Researcher: How can a small protein grip a site made largely of loops, where exposed backbone needs hydrogen-bond partners and scattered hydrophobic side chains need cover? The target is a DUF4382 domain-containing protein from Flavobacteriaceae.

Target: MFLKKLMFSSILLCASLCCPEEDIEDCSLVNCVAVDNSIYITFVDNTSGENLITDGTYDATQIEIVDLDSNPVNFELQKDFENEDTLVVDLQNTTIGNQDYRILLGDTVSFNFTLTTFSGAGSICCGPYTGIDNASLTGIEGEFVNQGTLPIAITVFIL

Starting minibinder: QSPEELFEKNKHQIPREFGYPPPPTPEQEKLIEKLQEIFPDVYFFVLGNGNMYVLLPNGQILQPTPELIKKLKKDIKDGMDPEEFRKKYAFLSN

Modeller: The structures and outcomes here are all computed predictions, with no binding measured.

Researcher: Take the binder edits Q13→I, R16→K and Q60→F. Q13 touches target P151, R16 hydrogen-bonds to target D80 and N83, and Q60, in strand 3, bonds to target S123, C126 and G127.

Modeller: The variant ranks about the same, so the start remains the current lead. I13 still touches target P151, K16 lies against target K79 to F81, and F60 meets target V35 and Y129. New packing may offset the lost hydrogen bonds.

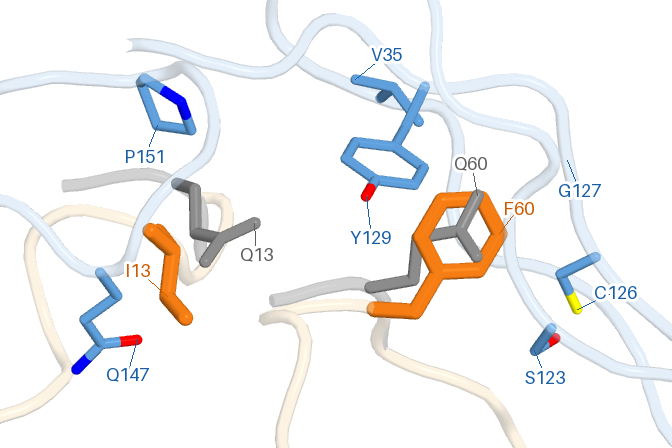
Q60→F and Q13→I near target Y129 and P151, with old side chains gray, new ones orange and target residues blue. Throughout, dashed lines are the polar contacts of just the one model drawn; the text counts only contacts that most of the models share.

Researcher: What about F7→V, R16→H and L68→P? F7 rests on target F81, R16 bonds to target D80 and N83, and L68 covers target L29.

Modeller: Predicted affinity decreases sharply. V7 loses its contact, H16 lacks arginine's hydrogen bonds, and binder E67 and K71 leave target L29. Proline may distort helix 3, though no edit is isolated.

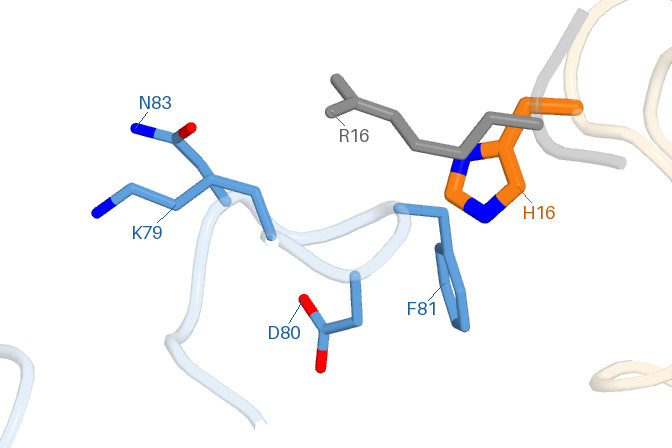
R16→H beside target K79, D80, F81 and N83.

Researcher: And E67→K, where helix 3 leans on target L29?

Modeller: It is predicted to be harmless, without gain, and is not kept. Lysine touches the same leucine, suggesting that the sign of the charge matters little.

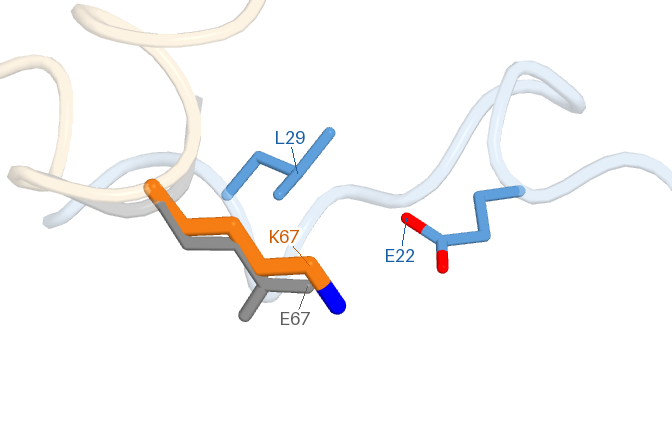
E67→K with target E22 and L29.

Researcher: P15→Q replaces a loop proline that only grazes target F81.

Modeller: Predicted affinity is essentially unchanged, so proline stays. Q15 bonds to the target backbone from K79 to F81, but binder R16 loses its bond to target D80, perhaps cancelling the benefit.

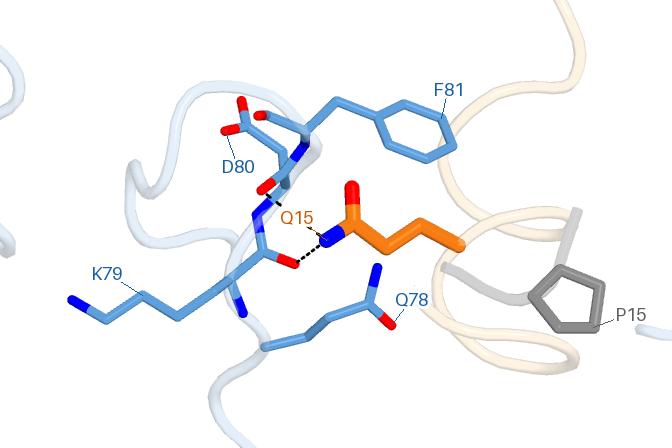
P15→Q alongside target Q78 to F81.

Researcher: Consider Q60→R, L62→A and T65→I. Q60 bonds to the target loop around S123, L62 touches target V30 and C126, and T65 bonds to target L29.

Modeller: This variant ranks higher and becomes the current lead. R60 bonds to the backbone of target V33, G127 and P128 while lying against V35, C126 and Y129. A62 makes little contact, and I65 keeps its backbone bond and packing. Arginine's reach may help bridge two target loops, but the three edits share the result.

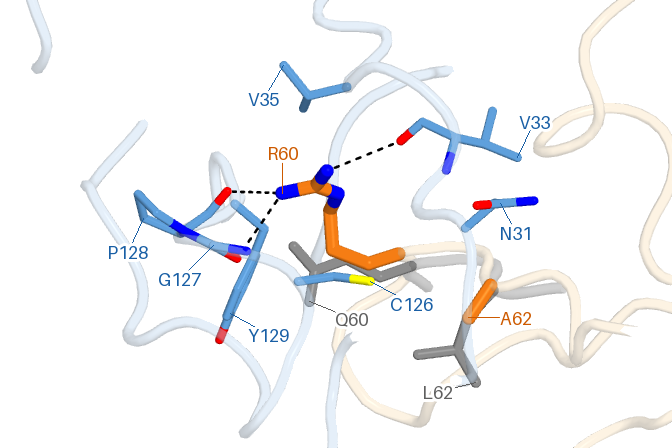
Q60→R and L62→A near target N31, V33 and C126 to Y129.

Researcher: How do N10→Y, R60→Q and I65→T fare? N10 skims target Q147, R60 spans those loops, and I65 covers target L29 and V30.

Modeller: The variant is predicted to bind more weakly. Y10 gains a hydrogen bond to target Q147, but Q60 lacks those to target V33 and P128. The reversions may cost more than tyrosine supplies.

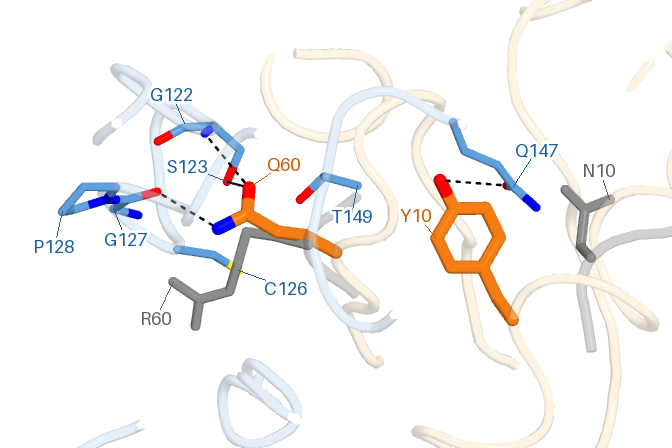
R60→Q and N10→Y with target S123, P128 and Q147.

Researcher: H12→Q alters helix 1, where the histidine now bonds to target Q147.

Modeller: Predicted affinity increases, and the edit joins the current lead. Q12 keeps that bond, adds others to the backbone of target V145 and A153, and nestles against I152 and A153. Its flexible amide, both donor and acceptor, probably suits this exposed backbone.

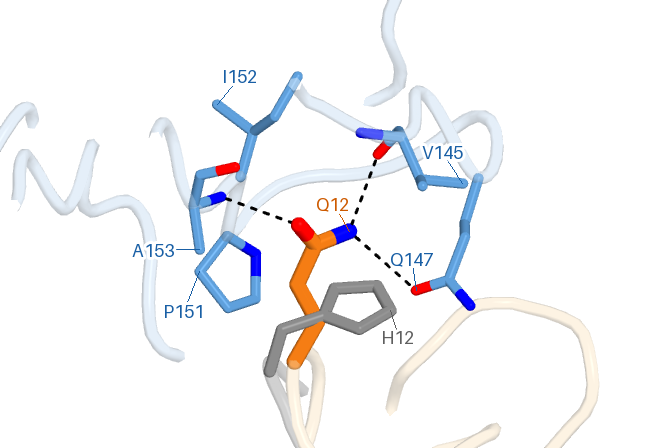
H12→Q among target V145, Q147, I152 and A153.

Researcher: Suppose Q12→H, R60→Q and I65→T come together. Q12 and R60 hold their backbone partners, and I65 sits against target L29 and V30.

Modeller: That is expected to be a much weaker binder. H12 bonds only to target Q147, Q60 returns to target S123, and T65 regains an extra bond to target L29. Losing backbone anchors on two patches is the likely cost.

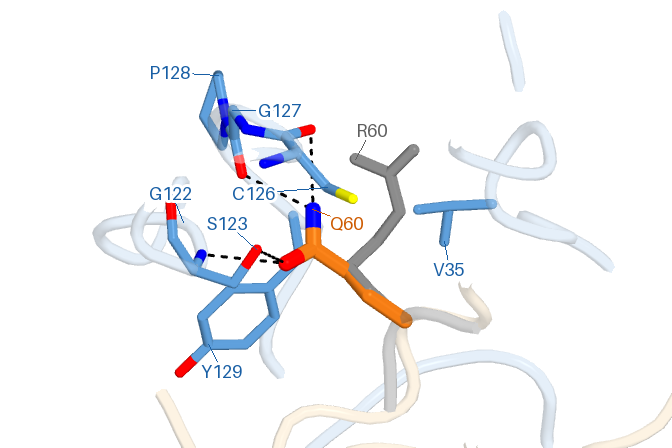
R60→Q beside target V35, S123 and C126 to Y129.

Researcher: What does R16→H do alone? This loop arginine now lies against target Y40 and F81.

Modeller: It is predicted to be harmful. Histidine touches both rings and target D80, so the contacts do not explain the decline.

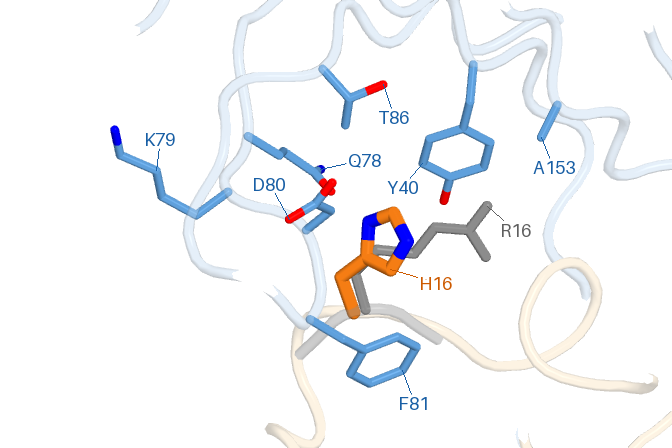
R16→H near target Y40, D80 and F81.

Researcher: Further along that loop, F18→P replaces a ring touching target V33.

Modeller: The variant ranks far lower. P18 has no lasting target contact, and binder F7 and K11 lose target F81. Proline probably both removes hydrophobic cover and reshapes the loop.

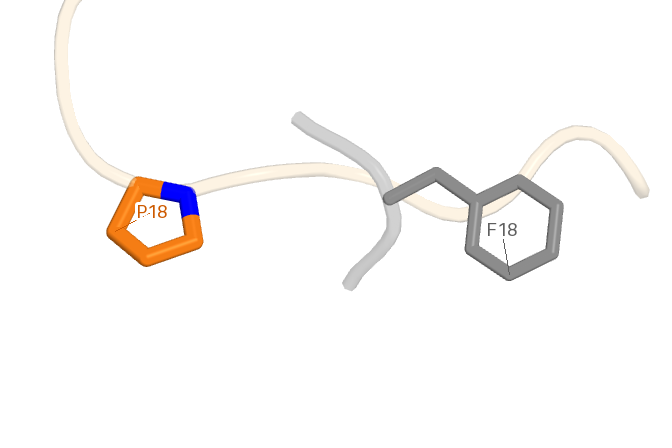
F18→P, with the old binder overlaid on the new pose and no target residue close enough to draw.

Researcher: Take K11→P, R60→S and N94→D. K11 touches target F81 and forms a salt bridge with target E82, R60 bridges the loops, and N94 pairs with target I124's backbone.

Modeller: Predicted affinity decreases greatly. The salt bridge disappears, S60 makes no stable contact, and D94 touches target I124 without the backbone bond. Proline may also disturb helix 1, where Q12 loses bonds. Any of these could contribute.

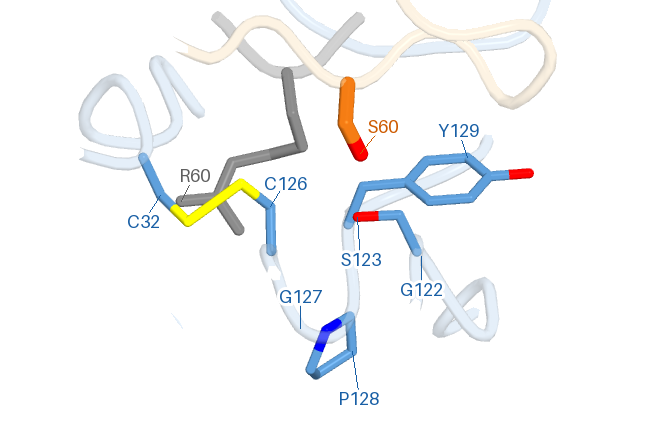
R60→S with target C32, S123 and C126 to Y129.

Researcher: And R16→L, F18→L and N58→Y? R16 contacts target Y40 and F81, F18 target V33, and N58 target Y129.

Modeller: Together they rank lower. All those contacts survive, and Y58 adds target G122 and T149, though binder F91 loses target I124. The cause is unclear.

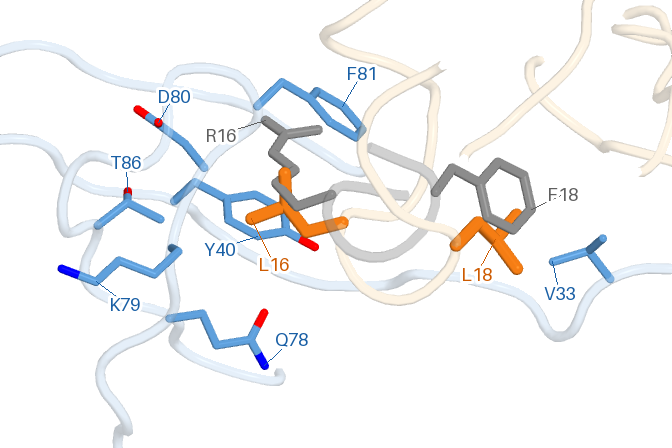
R16→L and F18→L near target V33, Y40 and F81.

Researcher: What of Q12→H, Y20→L and I65→T? Q12 bonds to target V145, Q147 and A153, Y20 brushes target F81 and E82, and I65 covers target L29 and V30.

Modeller: This variant is predicted to bind far more weakly. L20 settles against target F81 and T65 adds a bond to target L29, but H12 makes none of glutamine's hydrogen bonds. That loss plausibly contributes, given the earlier single edit.

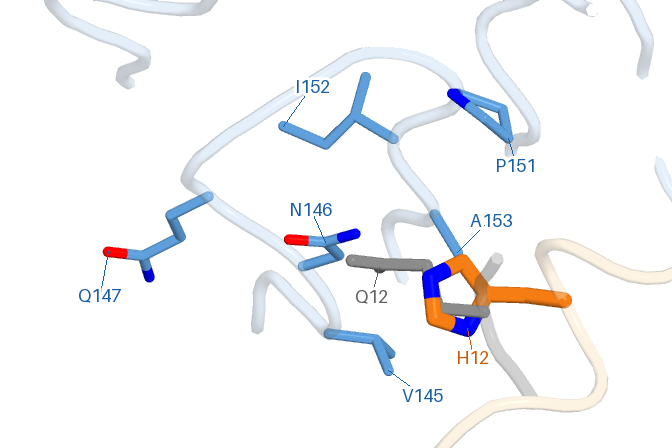
Q12→H beside target V145, N146, Q147 and A153.

Researcher: Q13→D changes a helix 1 residue that bonds to target Q147 and the backbone of target P151.

Modeller: A weaker binder is expected. Aspartate hardly reaches either partner, probably because it is shorter and its side chain cannot donate a hydrogen bond.

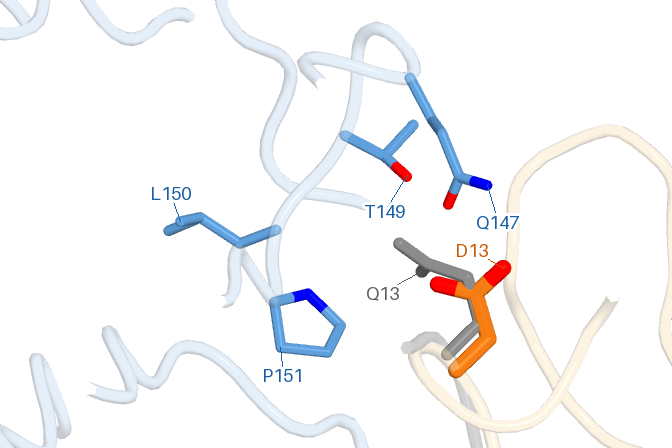
Q13→D with target Q147 and P151.

Researcher: How about E67→I, at the glutamate resting on target L29?

Modeller: It is predicted to be very harmful. No reliable binding arrangement emerges, so contacts offer no explanation. Since lysine is tolerated, isoleucine's branching or lack of a polar tip may suit this helix poorly.

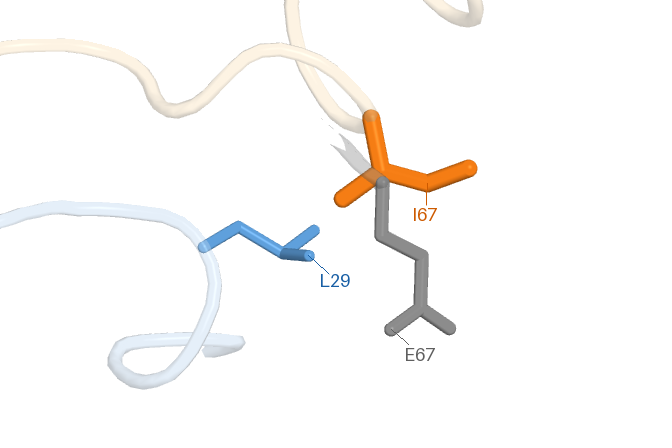
E67→I and target L29.

Researcher: Consider N58→M, E67→M and K71→F. N58 touches target Y129, while E67 and K71 touch target L29.

Modeller: The combination ranks much lower. M58 keeps its partner, but M67 and F71 lose theirs, and the binder shifts. Helix 3 may need long, polar-tipped residues here, although the edits cannot be separated.

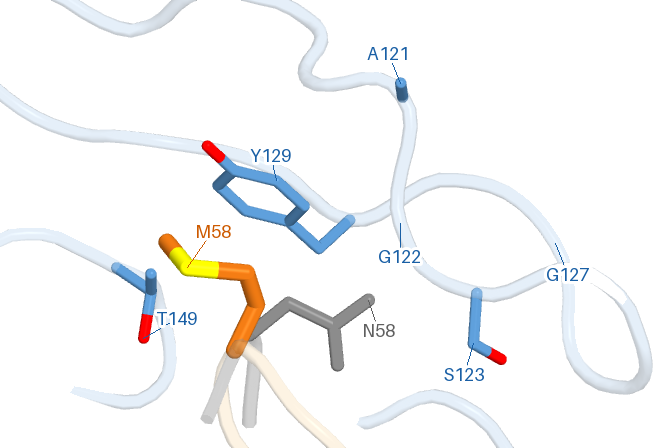
N58→M near target G122, Y129 and T149.

Researcher: What happens with P15→I, R60→F and I65→Y? P15 grazes target V33 and F81, R60 bonds to target V33, C126 and P128, and I65 covers target L29 and V30.

Modeller: Predicted affinity decreases steeply. The binder cannot be placed with confidence, so its contacts are unknown. Lost arginine bonds and added bulk are possible causes.

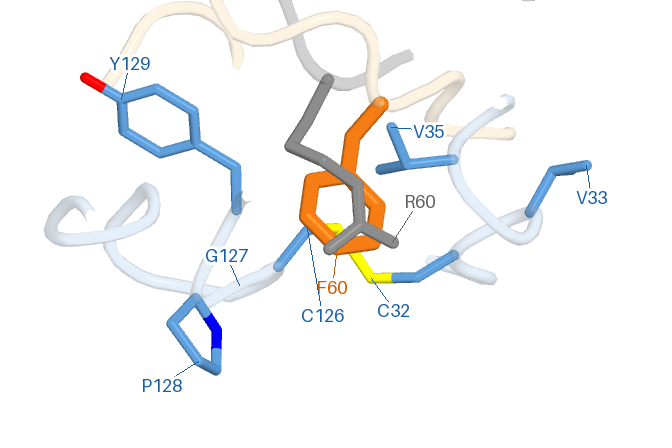
R60→F with target V33, V35, C126 and P128.

Researcher: Which design is best overall?

Modeller: The current lead, carrying H12→Q, Q60→R, L62→A and T65→I. It ranks far higher than the start, with a confidently predicted interface.

Its sequence: QSPEELFEKNKQQIPREFGYPPPPTPEQEKLIEKLQEIFPDVYFFVLGNGNMYVLLPNGRIAQPIPELIKKLKKDIKDGMDPEEFRKKYAFLSN

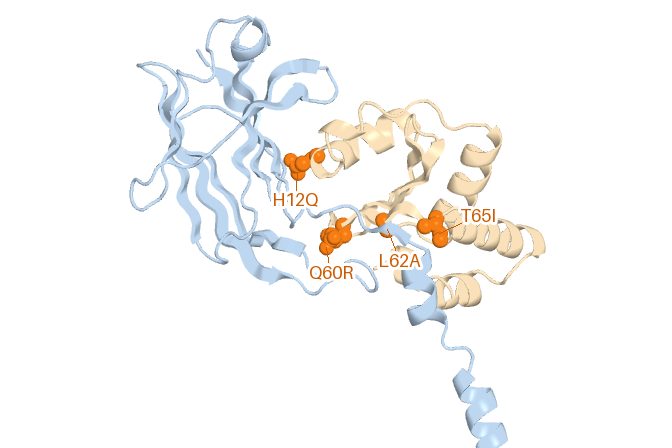
The final complex, with the target pale blue, the binder pale orange and side chains differing from the start as orange spheres.

Researcher: What does this target want from a binder?

Modeller: The predictions favor long polar side chains that reach exposed target backbone: glutamine at binder positions 12 and 13, each supported by a single edit, and arginine at 60, supported only in combinations. Binder I61, Q63, I65 and N94 add backbone pairing with target V33, N31, L29 and I124.

They also favor covering the hydrophobic spots, with binder F7, K11, I14 and R16 around target F81, binder F18 on target V33, binder L68 on target L29, and binder F91 on target V30 and I124. Binder position 67 accepts glutamate or lysine.

They disfavor histidine at binder positions 12 and 16, aspartate at 13, proline at 18 and isoleucine at 67. Less certainly, they also disfavor proline within the helices and hydrophobic replacements for the charged residues facing target L29.